Scientist: The target is dihydrofolate reductase from the bed bug, Cimex lectularius: MKLNLIVAICESRGIGNKGKLPWRLKSEMEYFSEITTACDKPGKINAVLMGRKTWDSIPKKFKPLPRRLNVILSHSLKNEDTDNVLYAQSFPQALEKLSTMREKLNKLWVIGGLMIYKEALEHPSCDKVYLTKIYKNFECDTFLPELPLHFDVTKDDAVPQGMQEENGIQYEVLVYQNQNQNKV

The starting design is a 63-residue minibinder: GFFDEVIETMRSLSEEELRELWDEYERLSSNPEYDNFPYLRVFDYIFEEYGIETFEDWLKFLQ

In silico complex, binder last:
Amino acid sequence: MKLNLIVAICESRGIGNKGKLPWRLKSEMEYFSEITTACDKPGKINAVLMGRKTWDSIPKKFKPLPRRLNVILSHSLKNEDTDNVLYAQSFPQALEKLSTMREKLNKLWVIGGLMIYKEALEHPSCDKVYLTKIYKNFECDTFLPELPLHFDVTKDDAVPQGMQEENGIQYEVLVYQNQNQNKV
Amino acid sequence: GFFDEVIETMRSLSEEELRELWDEYERLSSNPEYDNFPYLRVFDYIFEEYGIETFEDWLKFLQ
């Protein structure tokens, strides 16, 4: 099952500061929700995979994220799976569980945090990175690693096209695709 | 869209549930160990965009 990472960075490759996003972009948050939910295949849904810290940061009334299968990575969780929430202790276990449901699944989105992004980027199934590049510098204490050299920009009609602007901040969405996986 | 769905959910909650959500949000927002996840930060956007500083401001906004 192929991994699609979705993440936003500022000019320093920063993704956060003291547990908060350094920026506030309504249109970028709308894009995140739309692209991770969108499925044009009848009878199928997308899955979103996140670490425990990301899961815990979602207020109780607002989780699981609606219309998506939520997959939570944690070494220590003992929770029972539900129709909308799967728990796994590792990436391999998560992918094994998802493989038993493949006919009901469309895309798998990796939505963070940092340690989950790092592990996903090195996973053989890592296919695409949906990277929002925000063209402004912000104070950050967490940073996305450089993408491996075998990821190159590719065209994807599902993302906003070209330069976007909100509240004087410019950003664009670039999609990077693993060139090695496409040749396998 | 997404923001409309979030606000609609807020409007569906009782005042007691809104108080619990407010307290939860403040606790989550003050903990630097949580990841920066855009979905949690939609609250940051709404509160700042509409000048919501207190729970009472929030109740007015949702009316």

How does it sit?

Colleague: All the structures and changes in binding here are computed, not measured. The binder's first two helices lie against the target, covering its Phe62 between them. A loop then places binder Phe37 among target Phe32, Thr54, Ile58, Leu65 and Ile111, and the third helix runs past target Leu21 and Arg24. Binder Glu5, Glu17 and Glu48 form salt bridges with target Arg67, Lys61 and Arg24, respectively.

Scientist: What does Tyr34Leu do in that loop?

Colleague: Predicted affinity rises. Leucine rests against target Asp56 and Ser57 just as tyrosine does, while binder Leu28 loses touch with Ser57. The contacts don't explain the gain, though a smaller, nonaromatic side chain may fit this surface more easily. This design becomes the parent, the basis for further edits.

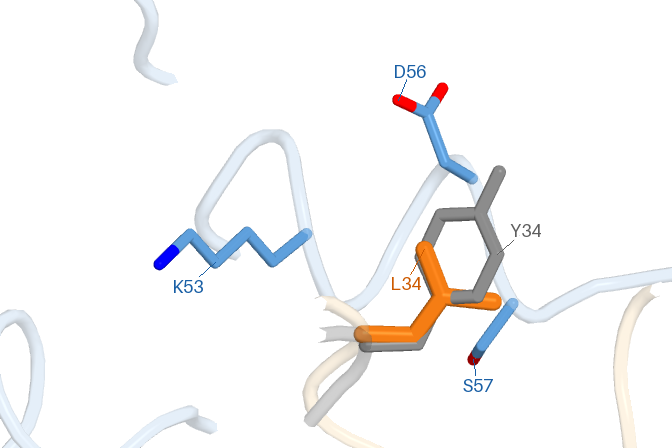
Tyr34Leu beside target Lys53, Asp56 and Ser57, with the old side chain in gray, the new one in orange and target residues in blue. In every panel, a dashed line is a polar contact in that particular model; some don't hold up in repeat predictions, and the text doesn't count them.

Scientist: And Asn36Asp, in the same loop?

Colleague: Predicted binding is essentially unchanged. Asparagine lies against target Gly19 and Lys20. Aspartate keeps the Lys20 contact and hydrogen bonds to the backbone of Gly19 and Leu21, but neither those bonds nor a negative charge near the lysine brings a net benefit. The parent keeps Asn36.

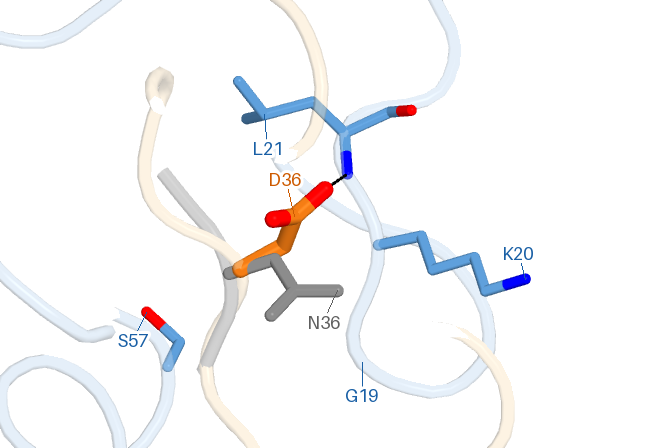
Asn36Asp with target Gly19, Lys20, Leu21 and Ser57.

Scientist: What about Glu5Pro+Pro32Asn+Phe37His?

Colleague: That design is far less likely to bind, by the model, and its position on the target is too uncertain to read new contacts. In the parent, Glu5 pairs with target Arg67, Pro32 touches target Lys18, and Phe37 fills a largely hydrophobic pocket. Proline could disrupt the first helix, and histidine is polar for that pocket, but their effects can't be separated. None of the edits is kept.

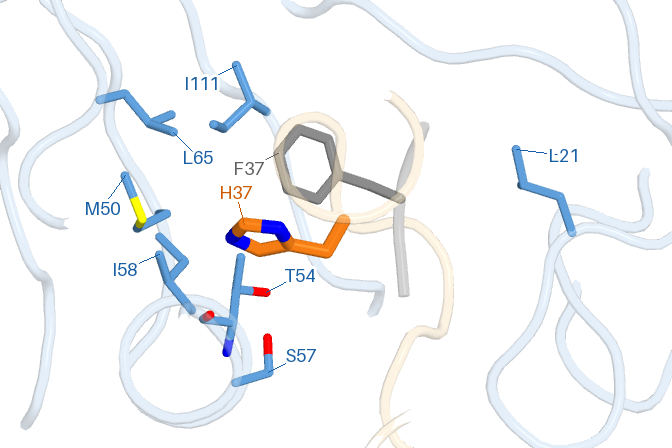
Phe37His among target Leu21, Thr54, Ile58, Leu65 and Ile111.

Scientist: How does Pro38Leu fare, at the start of the third helix?

Colleague: It improves predicted binding. Proline touches target Leu21, whereas leucine reaches target Met29 and Phe32, both good partners for a greasy side chain. Binder Asp35 also gains hydrogen bonds to target Thr54 and Ser57, although a few neighboring contacts lapse. Better hydrophobic packing and a resettled loop may both contribute. Leu38 joins the parent.

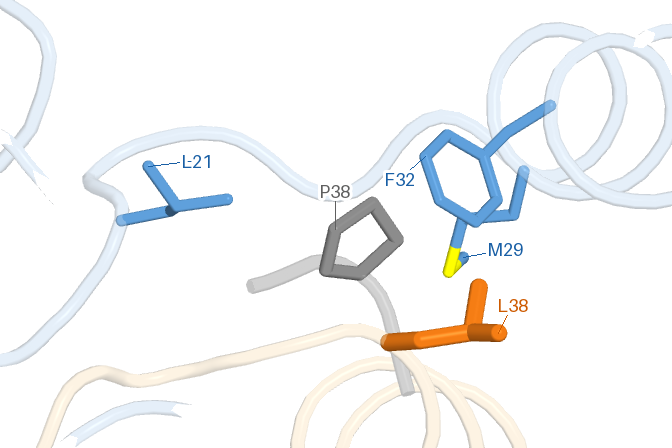
Pro38Leu with target Leu21, Met29 and Phe32.

Scientist: What happens with Pro32Tyr, back in the loop?

Colleague: Predicted affinity holds about level. Proline now only grazes target Lys18 and Gly19, and tyrosine makes fuller contact with Lys18. Leaning on a flexible lysine at the edge of the interface probably adds little, and Pro32 stays.

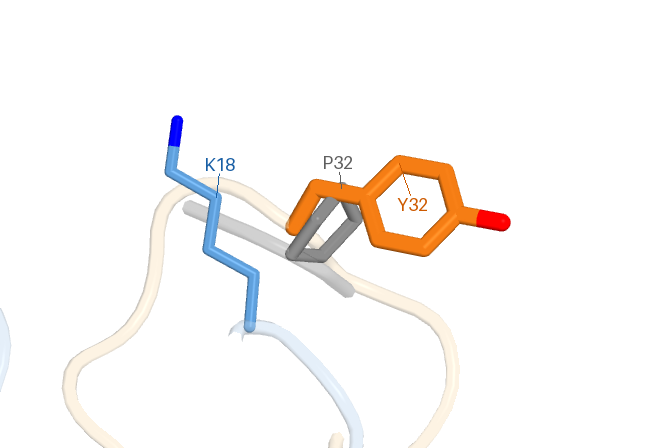
Pro32Tyr beside target Lys18.

Scientist: And Leu34Phe?

Colleague: Predicted affinity falls. Leucine touches target Asp56 and Ser57, but phenylalanine keeps only Asp56. Next door, binder Asp35 loses its hydrogen bonds to the backbone of target Lys53 and Thr54. The rigid ring may fit poorly enough to shift the loop. The parent retains Leu34.

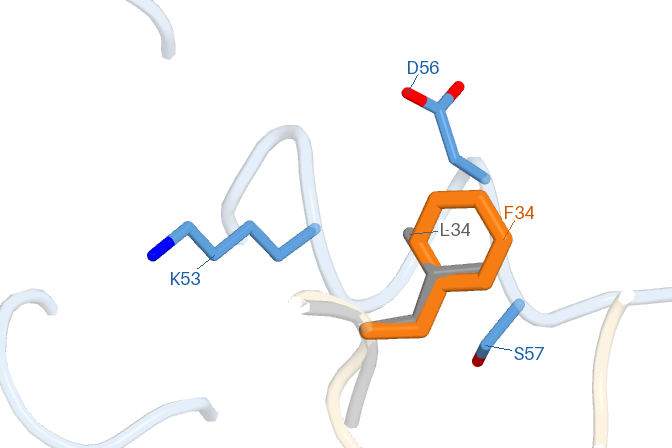
Leu34Phe near target Lys53, Asp56 and Ser57.

Scientist: What comes of Phe2Arg+Phe37Tyr+Tyr39Asp?

Colleague: Predicted binding is reduced. Arg2, in the first helix, stays near target Glu30 and Ser33 and adds Pro66. Tyr37 keeps target Phe32 and Ile111 but loses Thr54, Ile58 and Leu65. In the third helix, Tyr39 covers target Ile58, Pro59, Phe62 and Leu65, a patch that Asp39 hardly reaches. Putting polar groups at these hydrophobic sites is a plausible cause, though no single edit can be blamed. The parent stands.

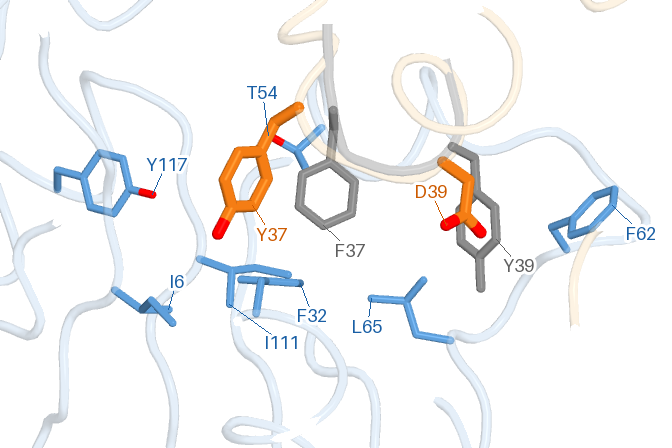
Phe37Tyr+Tyr39Asp with target Phe32, Thr54, Phe62, Leu65 and Ile111.

Scientist: How about Ser29Ala+Asn36Tyr+Val42Ala?

Colleague: The model makes this design more likely to bind. Tyr36 keeps asparagine's backbone hydrogen bond to target Gly19 and its contact with Lys20, and also lies against Gly19. Ala29, in the second helix, gives up a hydrogen bond to target Lys20. Position 42, in the third helix, only brushes target Met29 before and after, while binder Phe2 gains contact with that methionine. The ring's extra coverage could help, as could alanine's preference for helices, but the gain belongs to the set. All three edits enter the parent.

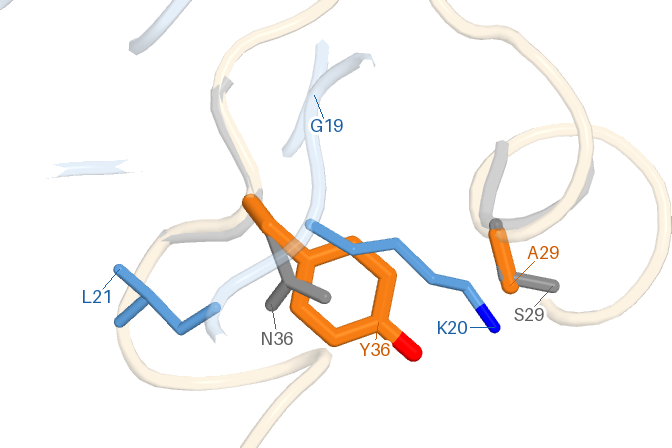
Asn36Tyr+Ser29Ala beside target Gly19, Lys20 and Leu21.

Scientist: What does Phe2Ile+Leu13Asp+Ala29Val give?

Colleague: A fall in predicted affinity. Ile2 keeps target Glu30 and Ser33 but loses Met29. Asp13, between the first two helices, turns leucine's contact with target Lys61 into a salt bridge, while binder Glu17 loses its own bridge to that lysine. Val29, like alanine, scarcely meets target Lys20. The new charge pair thus seems only to replace another while packing is lost, though the individual effects are unknown. These edits are dropped.

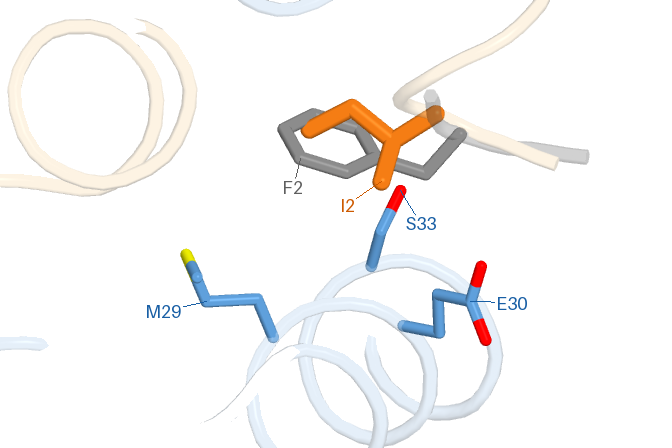
Phe2Ile with target Met29, Glu30 and Ser33.

Scientist: What about Tyr39Ile?

Colleague: Predicted binding stays about the same. Isoleucine holds target Pro59, Phe62 and Leu65 but lets go of Ile58. Binder Leu40 picks up target Ser57 and Pro59, perhaps offsetting that loss and Asp35's lost hydrogen bonds to target Thr54. A ring appears to be optional here. The parent keeps Tyr39.

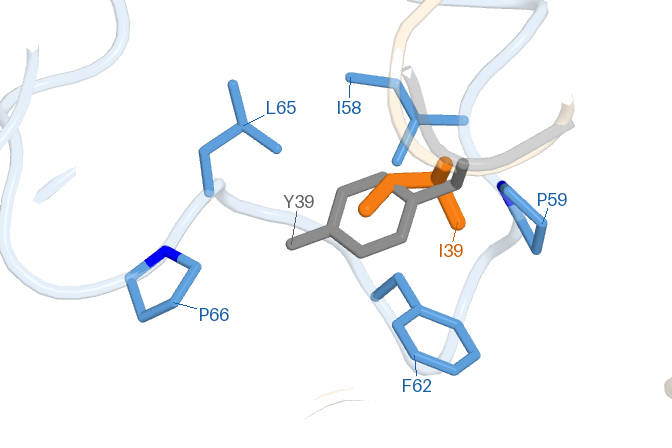
Tyr39Ile against target Ile58, Pro59, Phe62, Leu65 and Pro66.

Scientist: And Tyr39Phe?

Colleague: There is no real change in predicted affinity. Phenylalanine covers the same target Ile58, Pro59, Phe62 and Leu65 as tyrosine. That suggests the hydroxyl contributes little and hydrophobic bulk is what this patch needs. Tyr39 remains.

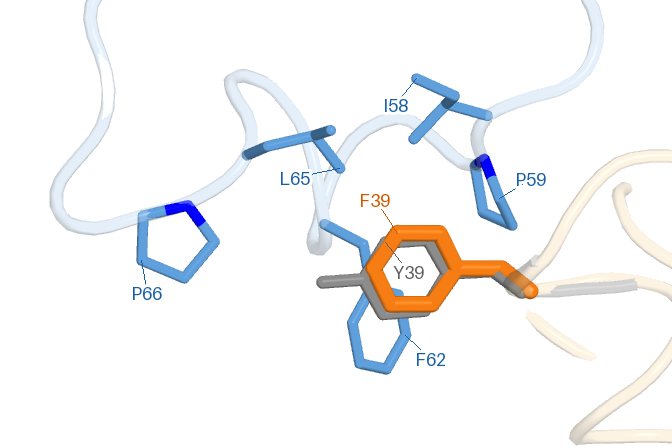
Tyr39Phe against target Ile58, Pro59, Phe62, Leu65 and Pro66.

Scientist: In the second helix, what does Glu17Asp do?

Colleague: By the model, the design is about as likely to bind as the parent. The shorter acid still touches target Lys61 and forms the salt bridge, presumably because lysine is flexible enough to follow it. The edit isn't carried forward.

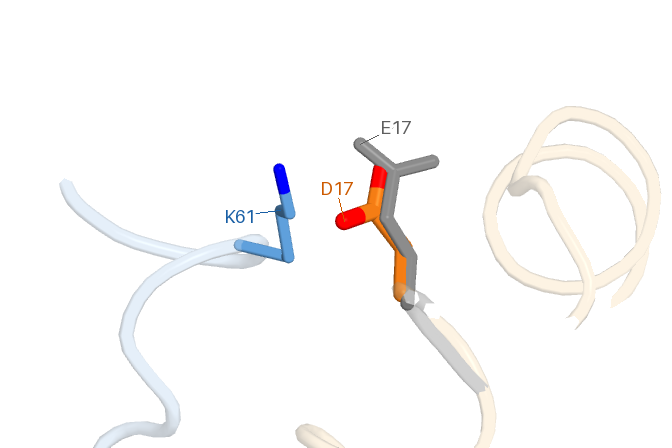
Glu17Asp beside target Lys61.

Scientist: How does Leu38Phe turn out?

Colleague: Predicted binding is reduced. Phenylalanine keeps leucine's contacts with target Met29 and Phe32 and adds Ser33. However, binder Tyr39 loses target Pro59, and binder Asp35 loses its hydrogen bond to the backbone of target Thr54. The ring may be too bulky, touching more of the target while displacing its neighbors. Leu38 stays.

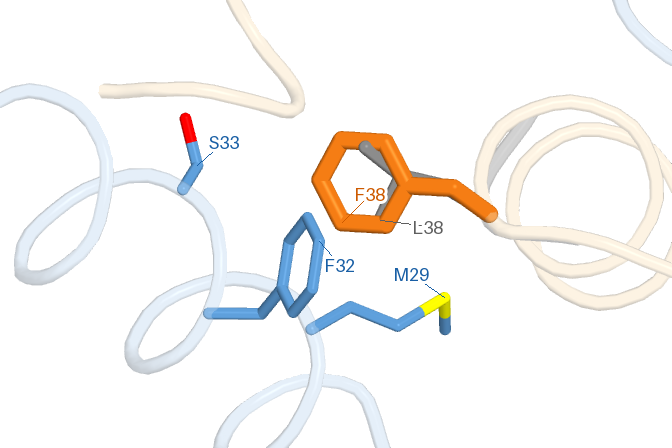
Leu38Phe with target Met29, Phe32 and Ser33.

Scientist: What about Glu17Ile?

Colleague: Predicted affinity is essentially unchanged. Isoleucine still rests against target Lys61 but cannot form the salt bridge. Since glutamate, aspartate and isoleucine fare alike, that charge pair seems to be worth little, as is common where water competes for the charges. The parent keeps Glu17.

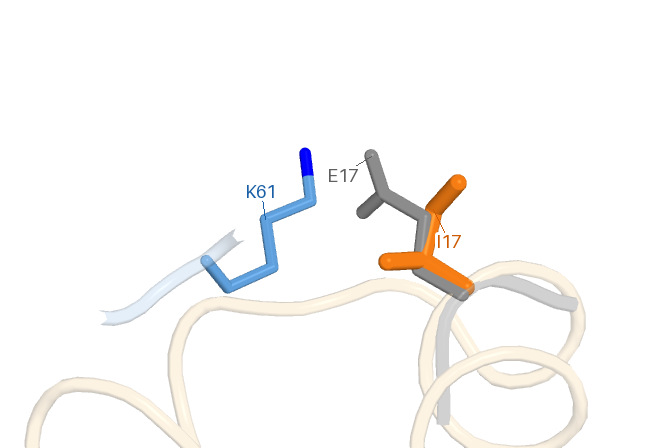
Glu17Ile beside target Lys61.

Scientist: And Leu34Tyr, which restores the starting residue?

Colleague: The design is less likely to bind, by the model. Both side chains touch target Asp56 and Ser57, and binder Pro32 even gains contact with target Lys18, so the contacts offer no explanation. Still, leucine outdoes tyrosine in two backgrounds and phenylalanine as well, which suggests that a ring suits this spot less well. Leu34 is retained.

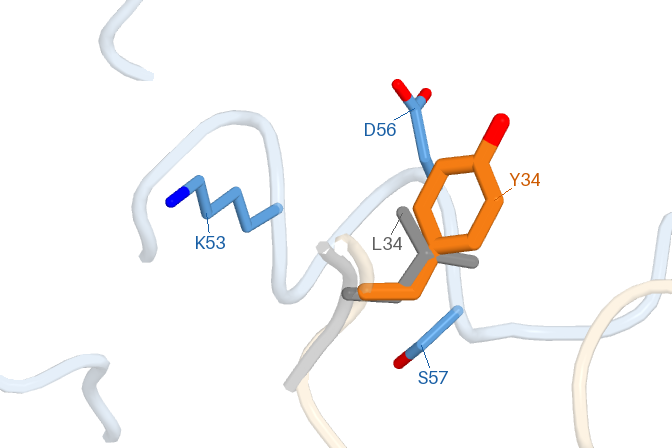
Leu34Tyr near target Lys53, Asp56 and Ser57.

Scientist: What happens with Glu24Arg, in the second helix?

Colleague: Predicted affinity falls sharply. Glutamate lies against target Pro59 and hydrogen bonds to the backbone of Lys60, whereas arginine finds no lasting contact. Binder Leu21 also loses target Phe62. Arginine's side chain can't accept a hydrogen bond from a backbone NH, and its positive charge is probably unwelcome near target Lys60 and Lys61. Glu24 stays in the parent.

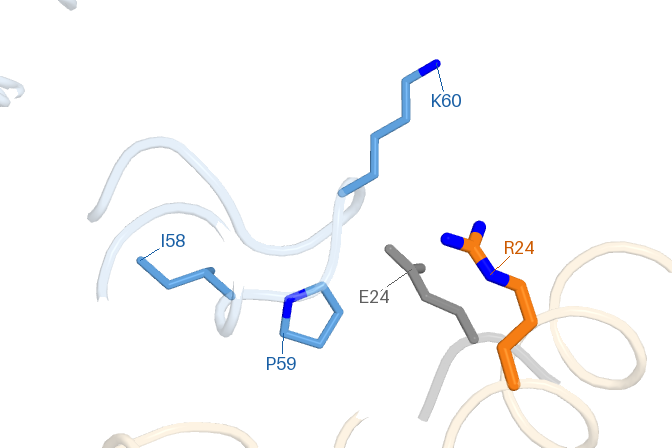
Glu24Arg near target Ile58, Pro59 and Lys60.

Scientist: And Phe37Tyr+Phe43Tyr+Tyr45Leu?

Colleague: Predicted binding is greatly reduced. Tyr37 loses all of phenylalanine's pocket contacts and meets target Leu21 and Gly113 instead, while binder Asp35 loses its hydrogen bonds to target Thr54. In the third helix, Tyr43 keeps target Phe62 and adds Pro59, and Leu45 keeps target Arg24 and Lys26 and adds Met29. I suspect the hydroxyl at 37 fits the pocket badly, but that edit never appears alone. The set is not kept.

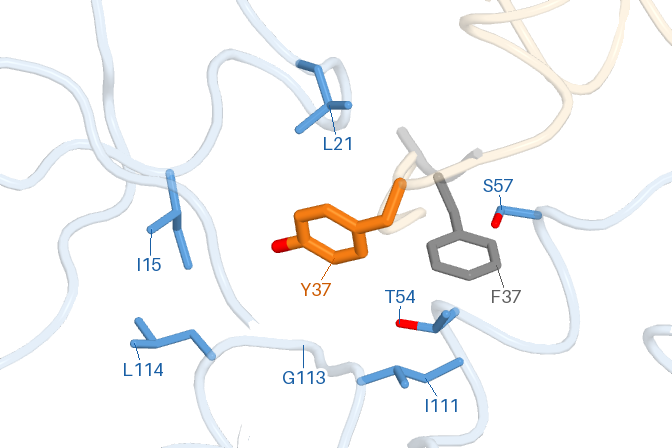
Phe37Tyr with target Leu21, Thr54, Ser57, Ile111 and Gly113.

Scientist: Which design is best overall?

Colleague: The one carrying Ser29Ala+Tyr34Leu+Asn36Tyr+Pro38Leu+Val42Ala. Its predicted binding is far better than the starting design's, and its interface is modelled with confidence.

Its sequence is: GFFDEVIETMRSLSEEELRELWDEYERLASNPELDYFLYLRAFDYIFEEYGIETFEDWLKFLQ

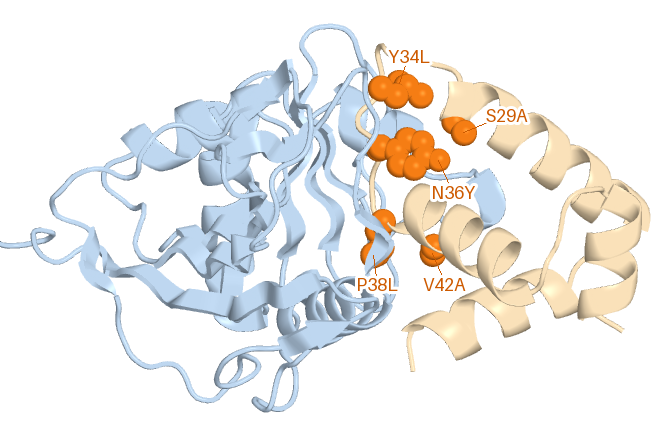
The final complex, with the target in pale blue, the binder in pale orange and the side chains that differ from the start as orange spheres.

Scientist: So what does this target want from a binder?

Colleague: The predictions favor a hydrophobic center with well-fitted side chains. Binder Phe37 occupies the pocket formed by target Phe32, Thr54, Ile58, Leu65 and Ile111. Leucine suits binder position 38, against target Met29 and Phe32, and position 34, against target Asp56 and Ser57. At binder position 39, tyrosine, phenylalanine or isoleucine can cover target Pro59, Phe62 and Leu65. Around that center, the predictions favor keeping binder Glu24 at the backbone of target Lys60. Binder Asp35 hydrogen bonds to target Lys53, Thr54 and Ser57, though it is never varied, and Tyr36 with Ala29 and Ala42 is supported only as a set. Binder positions 17 and 32 tolerate the changes tried.

The predictions argue against rings at binder positions 34 and 38, and strongly against arginine at 24. More tentatively, because those edits come only in combinations, they discourage polar groups at 37 and a charge at 39.